# Substitutions in a nanobody against an Oleiphilus integrase domain

The target is the integrase SAM-like N-terminal domain-containing protein from unclassified Oleiphilus.

Target sequence, possibly a single domain of the protein: MDAKIVLDEAQPGLADRMTKVCQKNALCERTFHTYEQWIAQYLTFNGLSNPFSLNEKNVKEFLRHVTRRLSPSRARLNQARQALEFFYSQVLKRPLEESAYALPSSK

Starting nanobody, numbered sequentially along the chain: EVQLVESGGGLVQAGGSLRLSCVASGIDLSSHPTAWYRQPPGNERDWVATIYGESKNYADSVKGRFTVSRDNAKNTLYLQMNSLEPEDTATYYCWDYQEDIWGQGTLVTVSS

A model of the two together, with the target as the first chain:
């Protein structure tokens, strides 16, 4: 499913807002696309629940899921964390506690 | 034209209570997320609470002391602040997700 469609199903108008917020923060197109894809995966993982009803537990569980399923490089996992931090703090203006973004320890 | 107007701020002693109001015009608060933020003197604006439908979320620093609520008939967002502490001193702003706008703010000063 297209990332913009996923975003809008979870919260109407979210795709447009994310575009506007990324432009306001001078994110390059590649970074914006990467973040959009991570947020779409996050929302899909949570059953397209509205992101304002999700919290620190949902983020922690998603990052755990990414670690287990994808065995990502440290850089790629950090990119997922950065996308979620940006999303909650800048797009939703509902920042989460730092503990939500704790990455699982490497091996 | 969409506007948010906060009120209810003032000077209160530690341990006291205040209720802040945010009256909206030009939008219907019941259908989108809305939030309270605060900006302590000389600091950045910090998130306080968000309400969306029946879902309410609070910053750890205010949990158990602050309650966000909404009166749909009056199109008004409230923040009930109890057990106030000097570190709660700030200008309090309401924010609307749909229009991505802020009110003018209302100052709360908590004296020891």
């Amino acid at each position: 499913m297209d990332a913009k469609i996923v975003l809008d199903e979870a919260q109407p108008g979210l795709a447009d807002r994310m575009t506007k917020v990324c432009q306001k923060n001078a994110l390059c197109e590649r970074t914006f696309h990467t973040y959009e894809q991570w947020i779409a995966q996050y929302l899909t993982f949570n059953g397209l629940s509205n992101p304002f009803s999700l919290n620190e537990k949902n983020v922690k569980e998603f990052l755990r899921h990414v670690t287990r399923r994808l065995s990502p490089s440290r850089a790629r996992l950090n990119q997922a964390r950065q996308a979620l931090e940006f999303f909650y703090s800048q797009v939703l203006k509902r920042p989460l506690e730092e503990s939500a973004y704790a990455l699982p320890s490497s091996k | 034209e969409v506007q948010l107007v906060e009120s209810g701020g003032g000077l209160v002693q530690a341990g006291g209570s205040l209720r802040l109001s945010c009256v909206a015009s030009g939008i219907d608060l019941s259908s989108h997320p809305t939030a309270w933020y605060r900006q302590p003197p000389g600091n950045e604006r910090d998130w306080v609470a968000t309400i969306y439908g029946e879902s309410k979320n609070y910053a750890d620093s205010v949990k158990g002391r602050f309650t966000v609520s909404r009166d749909n008939a009056k199109n008004t967002l409230y923040l009930q602040m109890n057990s106030l502490e000097p570190e709660d001193t700030a200008t309090y702003y309401c924010w609307d997700y749909q229009e991505d706008i802020w009110g003018q703010g209302t100052l709360v000063t908590v004296s020891s």

All structures and binding outcomes described here come from computation, and none has been measured.

1. What happens with Y52V and D100Y together? In the binder's CDR2, Y52 hydrogen-bonds to target N50 and rests against N50 and F52. In CDR3, D100 forms a salt bridge with target R17.

Prediction: The pair is very harmful compared with the starting design. The mutant has no reliable modelled position on the target, so its contacts are unknown. Losing an aromatic ring, a negative charge or both could be responsible.

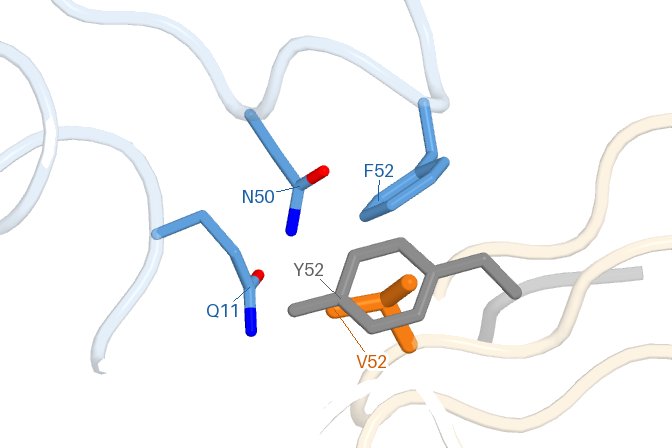
Y52V near target Q11, N50 and F52, with the old side chain gray, the new one orange and target residues blue. Here and below, any dashes link polar atoms that lie close in one sampled model; the text counts only contacts that most of the models share.

2. How does the binder respond to W95V and Y97L in CDR3? W95 lies against target L92 and K93, while Y97 touches target Q11, R17 and F52 and hydrogen-bonds to R17 through its backbone.

Prediction: The effect is negative, and the mutant cannot be placed with confidence. Smaller aliphatic side chains may cover this surface less well than the aromatic ones.

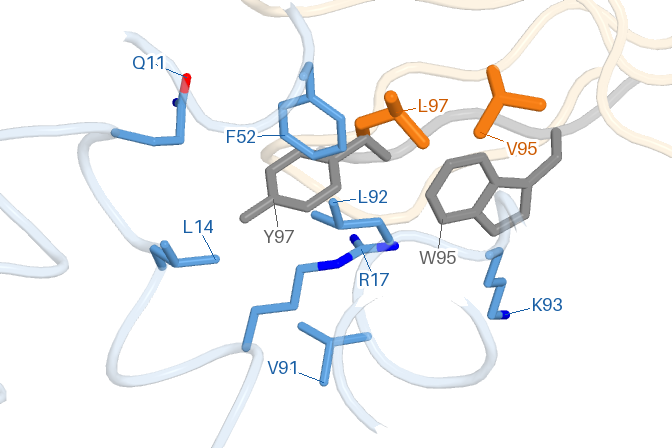
W95V and Y97L among target Q11, R17, F52, L92 and K93.

3. What about N57Y with Y97K? The binder's N57, in CDR2, hydrogen-bonds to target R94, and its Y97 sits against target Q11, R17 and F52.

Prediction: This combination does substantial harm and yields no dependable model of the complex. Lysine may be repelled by target R17, or tyrosine may fit poorly beside R94, but the two effects cannot be separated.

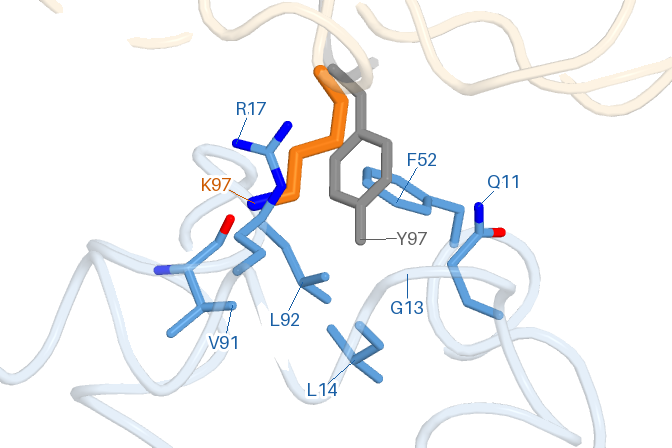
Y97K, overlaid on the earlier pose, near target Q11, R17 and F52.

4. What if N57Q and D100E each lengthen a side chain by one carbon? The original residues meet target arginines, N57 through a hydrogen bond to R94 and D100 through a salt bridge to R17.

Prediction: Together they are harmful, and the binding arrangement is uncertain. Both functional groups are preserved, which suggests that reach matters at one or both positions.

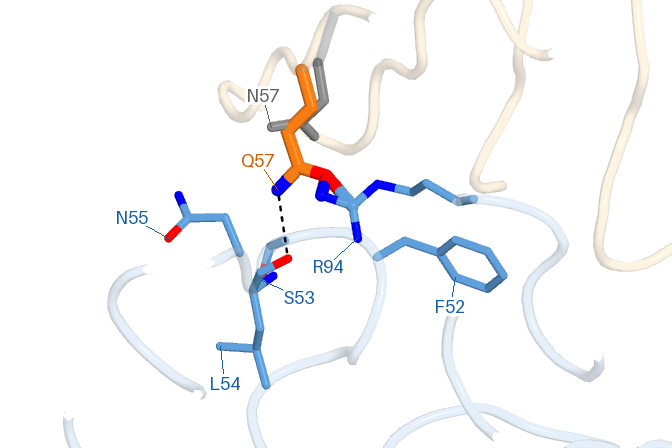
N57Q beside target F52, S53 and R94.

5. What comes of pairing S55L with W95V? The binder's S55, in CDR2, only grazes target F52 and S53, whereas W95 rests on target L92 and K93.

Prediction: The effect is strongly negative, with no trustworthy contacts to inspect. Both mutants containing W95V fare poorly, casting suspicion on the small side chain, although neither tests it alone.

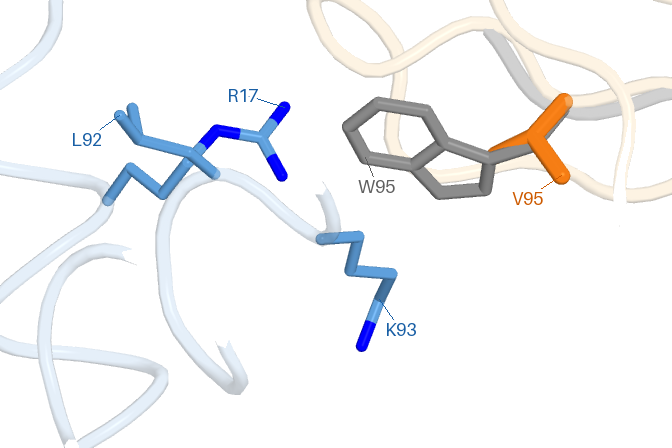
W95V, overlaid on the earlier pose, near target R17, L92 and K93.

6. What does D100Q do by itself? The binder's aspartate lies against target R17 and pairs with its positive charge.

Prediction: This substitution is very harmful, leaving the binder's placement unresolved. Glutamine can form hydrogen bonds but is longer and neutral, so loss of the salt bridge is a likely cause.

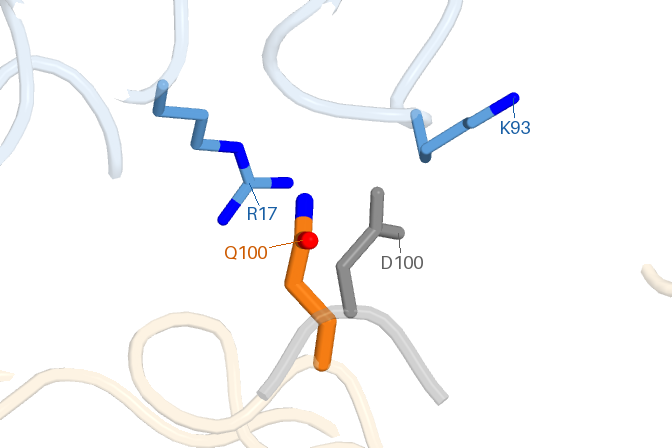
D100Q with target R17 and K93.

7. How do P33M and D100I fare? P33, in the binder's CDR1, touches target F52, and D100 supplies the charge opposite target R17.

Prediction: The result is a large negative effect, without a reliable structure. Isoleucine cannot form a salt bridge, so the explanation proposed for D100Q may apply, though replacing the rigid proline could also matter.

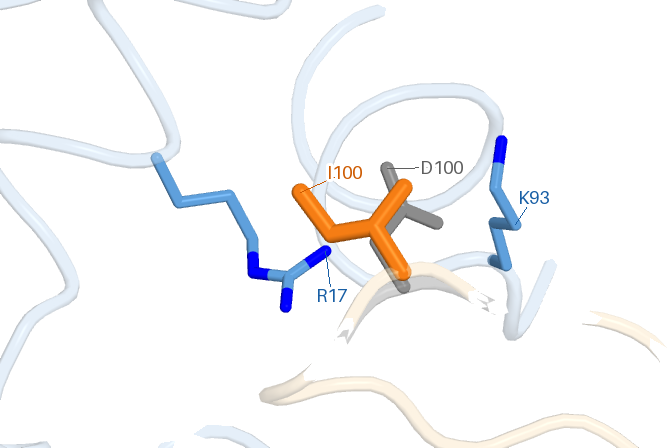
D100I, overlaid on the earlier pose, near target R17 and K93.

8. What follows from S55F and Y97G? The binder's S55 sits at the edge of target F52 and S53, while Y97 spans target Q11, R17 and F52.

Prediction: The pair is harmful, so the starting design remains the running best. The new contacts are uncertain. Glycine removes the ring and may loosen CDR3, while the phenylalanine's contribution is unknown.

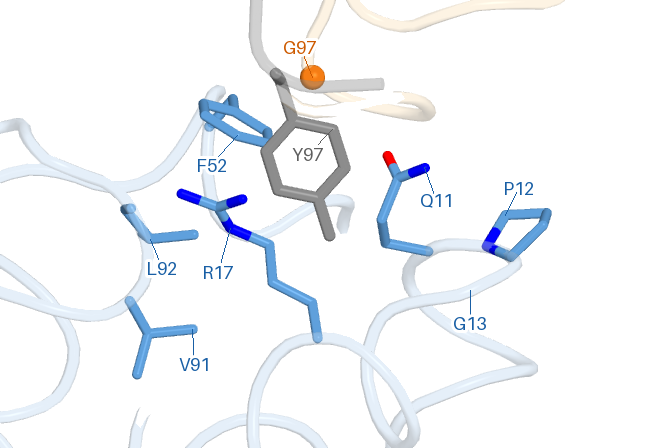
Y97G near target Q11, R17, F52 and L92.

9. Does S55T make a difference? The binder's serine has only glancing contact with target F52 and S53.

Prediction: It is very helpful, and this mutant becomes the running best. Threonine keeps a hydroxyl and adds a methyl group, yet brushes the same two residues just as lightly. The contacts do not explain the gain.

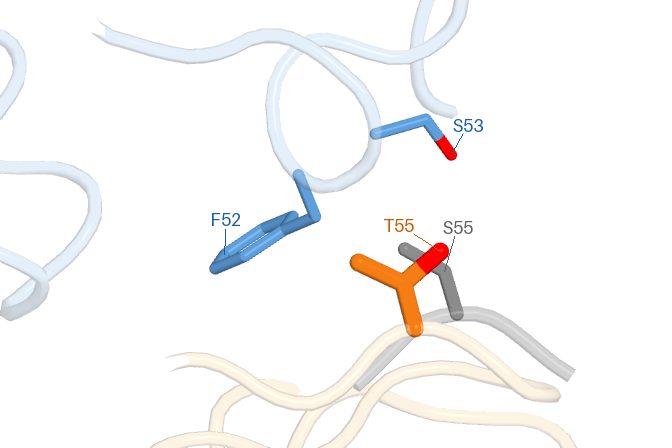
S55T beside target F52 and S53.

10. With T55 carried forward, what does W95Y do? The binder's tryptophan lies against target L92 and K93.

Prediction: The effect is strongly negative. Y95 hydrogen-bonds to target R17 but gives up the tryptophan's packing. Binder Y97 loses its packing against Q11 and R17, and binder T50 leaves R94, although T55 settles against target S53. In this setting, the new bond apparently cannot make up for the lost packing.

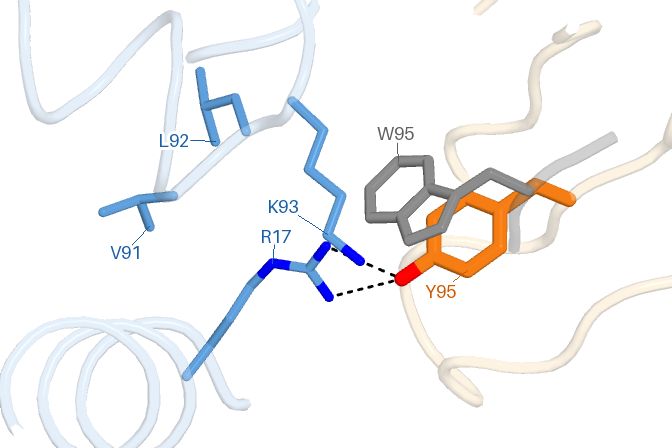
W95Y among target R17, V91, L92 and K93.

11. What is the effect of Y52F with N57D? The binder's Y52 hydrogen-bonds to target N50 and touches F52, while its N57 hydrogen-bonds to target R94.

Prediction: The pair is harmless but brings no clear gain and is not kept. The phenylalanine still contacts target N50 and F52, without the hydrogen bond, and D57 forms a salt bridge with R94. Either both changes matter little or they offset each other.

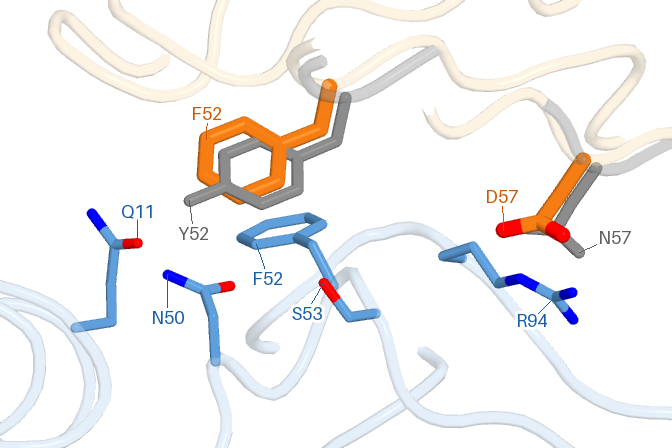
Y52F and N57D with target N50, F52 and R94.

12. What happens when P33L accompanies N57S? The binder's proline rests on target F52, and its asparagine bonds to target R94.

Prediction: The combination is very harmful, and the binder shifts. L33 reaches target Q11 as well as F52, while S57 merely skims target N50. New contacts appear elsewhere, but binder W47 leaves target P95, T50 leaves R94, and Y52 loses its bond to N50. The shift probably costs more than it gains.

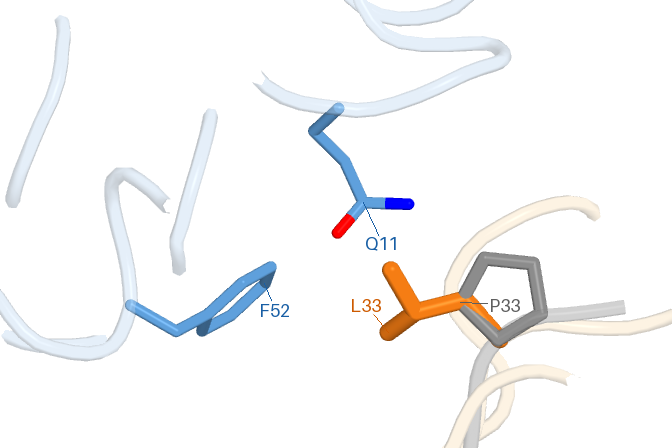
P33L near target Q11 and F52, with the old binder overlaid on the new pose.

13. And if P33L comes with N57W? Again, the binder's P33 starts against target F52 and its N57 against target R94.

Prediction: The effect is negative, with another shift in position. L33 touches target Q11 and F52, and W57 lies against target N50, F52 and S53 instead of R94. In the binder's framework, Y37 switches its hydrogen bond from the backbone of target K93 to that of L92, and W47 leaves P95. Both shifted mutants contain leucine and lack the asparagine's bond, so either change could be the cause.

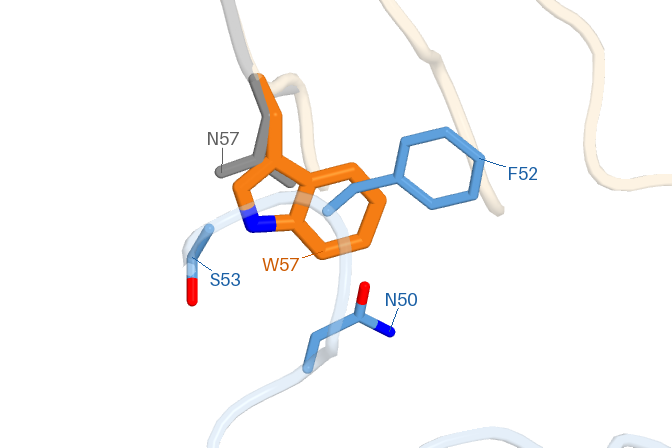
N57W near target N50, F52 and S53, with the old binder overlaid on the new pose.

14. How does Y52I fare alone? The binder's tyrosine contacts target N50 and F52, with a hydrogen bond to N50.

Prediction: It is very harmful. Isoleucine still touches both residues, but binder N57 loses its bond to target R94, T50 leaves R94, and W47 leaves P95, despite new contacts elsewhere. Since phenylalanine is tolerated in mutant 11, a flat ring here may help keep the neighbouring contacts aligned.

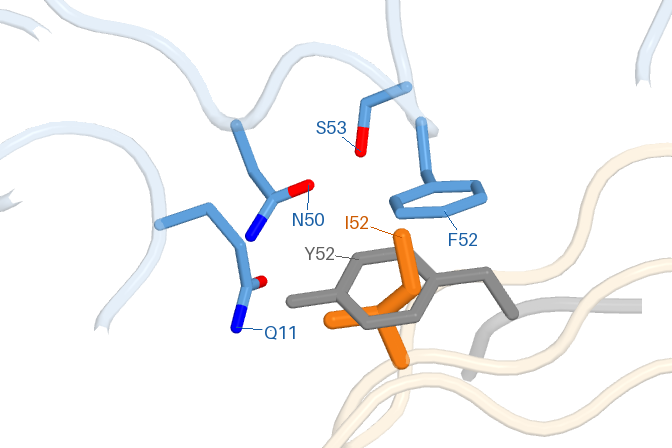
Y52I beside target Q11, N50, F52 and S53.

15. What do T55N and Y97F do together? The binder's T55 lightly brushes target F52 and S53. Its Y97 meets target Q11, R17 and F52, with a backbone hydrogen bond to R17.

Prediction: The effect is positive, and both substitutions enter the running best. F97 keeps the tyrosine's contacts and adds target L14, while N55 only grazes S53. A less polar ring may suit the surface around L14, although neither substitution is tested alone.

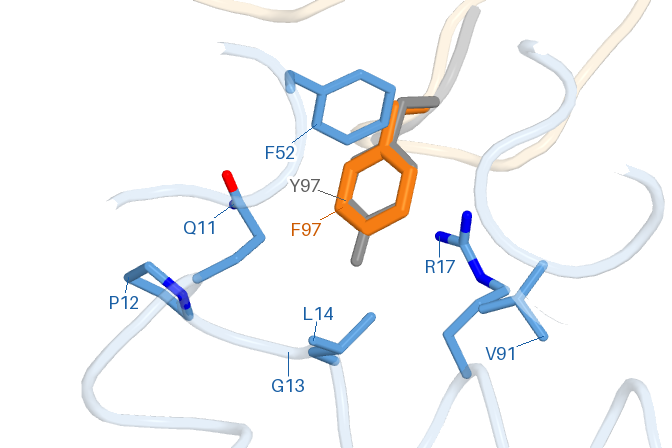
Y97F among target Q11, L14, R17 and F52.

16. What about W95Y with F97W? The binder's W95 rests on target L92 and K93, and its F97 contacts target Q11, L14, R17 and F52.

Prediction: The pair is helpful and gives the new running best. Y95 hydrogen-bonds to R17 and touches K93. W97 retains the phenylalanine's contacts, reaches L92 and hydrogen-bonds to the backbone of target V91. Binder Q98 gains bonds to target Q11 and the P12 backbone, while binder W102 leaves K93. Given the harm from W95Y in mutant 10, the positions seem coupled: the larger ring at 97 may cover surface that the smaller ring at 95 vacates.

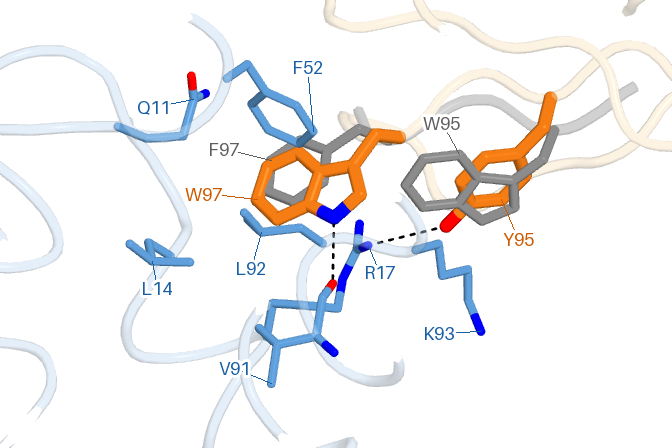
W95Y and F97W with target L14, R17, V91, L92 and K93.

17. How do Y52F and N55Y affect this design? The binder's Y52 bonds to target N50 and touches F52, while its N55 has little contact with target F52 and S53.

Prediction: The effect is roughly neutral, and the running best stands. The phenylalanine preserves the packing without the hydrogen bond, and Y55 rests on S53. Binder Q98 loses a backbone bond to target R17. Again the hydroxyl at binder position 52 appears dispensable, though compensation is possible.

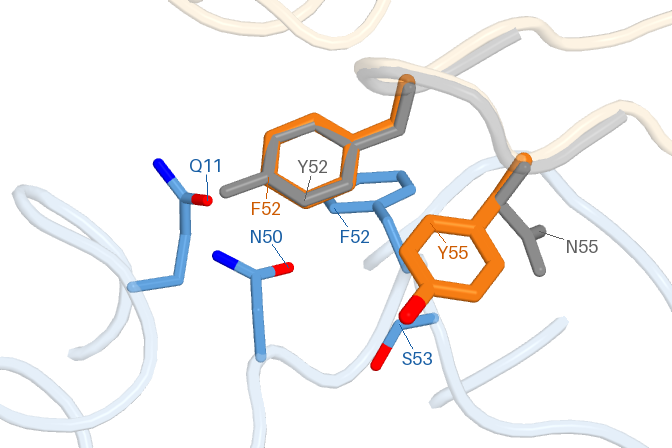
Y52F and N55Y near target N50, F52 and S53.

18. What does E99S change? This glutamate in the binder's CDR3 makes only marginal contact with target R17.

Prediction: The substitution is harmless, with no clear benefit, and is not kept. Serine is equally peripheral to R17, suggesting that a charge here contributes little.

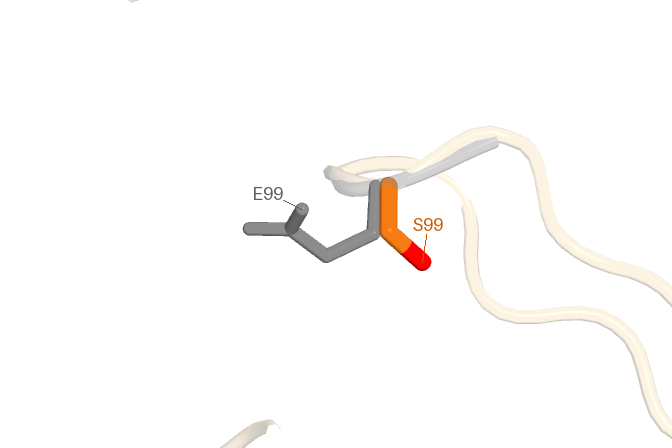
E99S, with no target residue near enough to be drawn.

The best design overall is mutant 16, which carries S55N, W95Y and Y97W relative to the starting nanobody. Their combined predicted effect is strongly positive, and the interface is modelled with confidence.

Final sequence: EVQLVESGGGLVQAGGSLRLSCVASGIDLSSHPTAWYRQPPGNERDWVATIYGENKNYADSVKGRFTVSRDNAKNTLYLQMNSLEPEDTATYYCYDWQEDIWGQGTLVTVSS

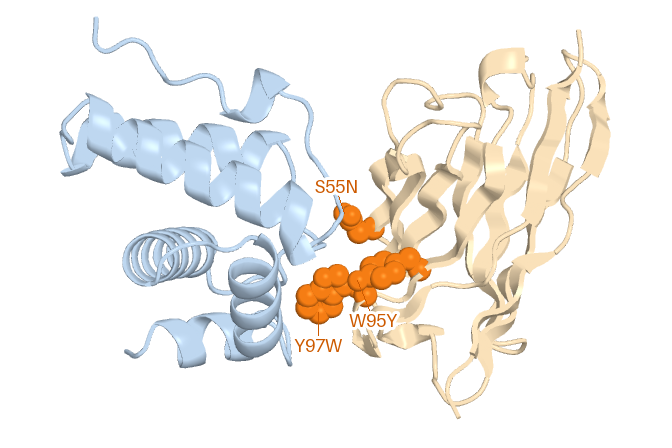
The final complex, with the target pale blue, the binder pale orange and the S55N, W95Y and Y97W side chains as orange spheres.

What does this target want from a binder? The predictions favor aromatic residues at binder positions 95 and 97, chosen together. In the best pair, W97 covers target Q11, L14, R17, F52 and L92, while Y95 spans R17 and K93. They also favor aspartate at 100, which stays against target R17, although its salt bridge in the final model is with K20.

Elsewhere, the predictions favor an aromatic ring at binder position 52, against target N50 and F52, and a short polar or acidic side chain at 57, facing target R94. Threonine or asparagine serves at 55 for reasons the contacts leave unclear, and 99 tolerates serine. The untested binder residues Y37, W47 and T50 contact the target from K93 to P95, and binder K63 pairs with target E97.

The predictions argue against removing the charge at binder position 100, putting an aliphatic residue at 52, or using tyrosine at both 95 and 97. With less certainty, because the substitutions come in pairs, they also discourage nonaromatic residues at 95 or 97, bulky residues at 57 and replacement of P33.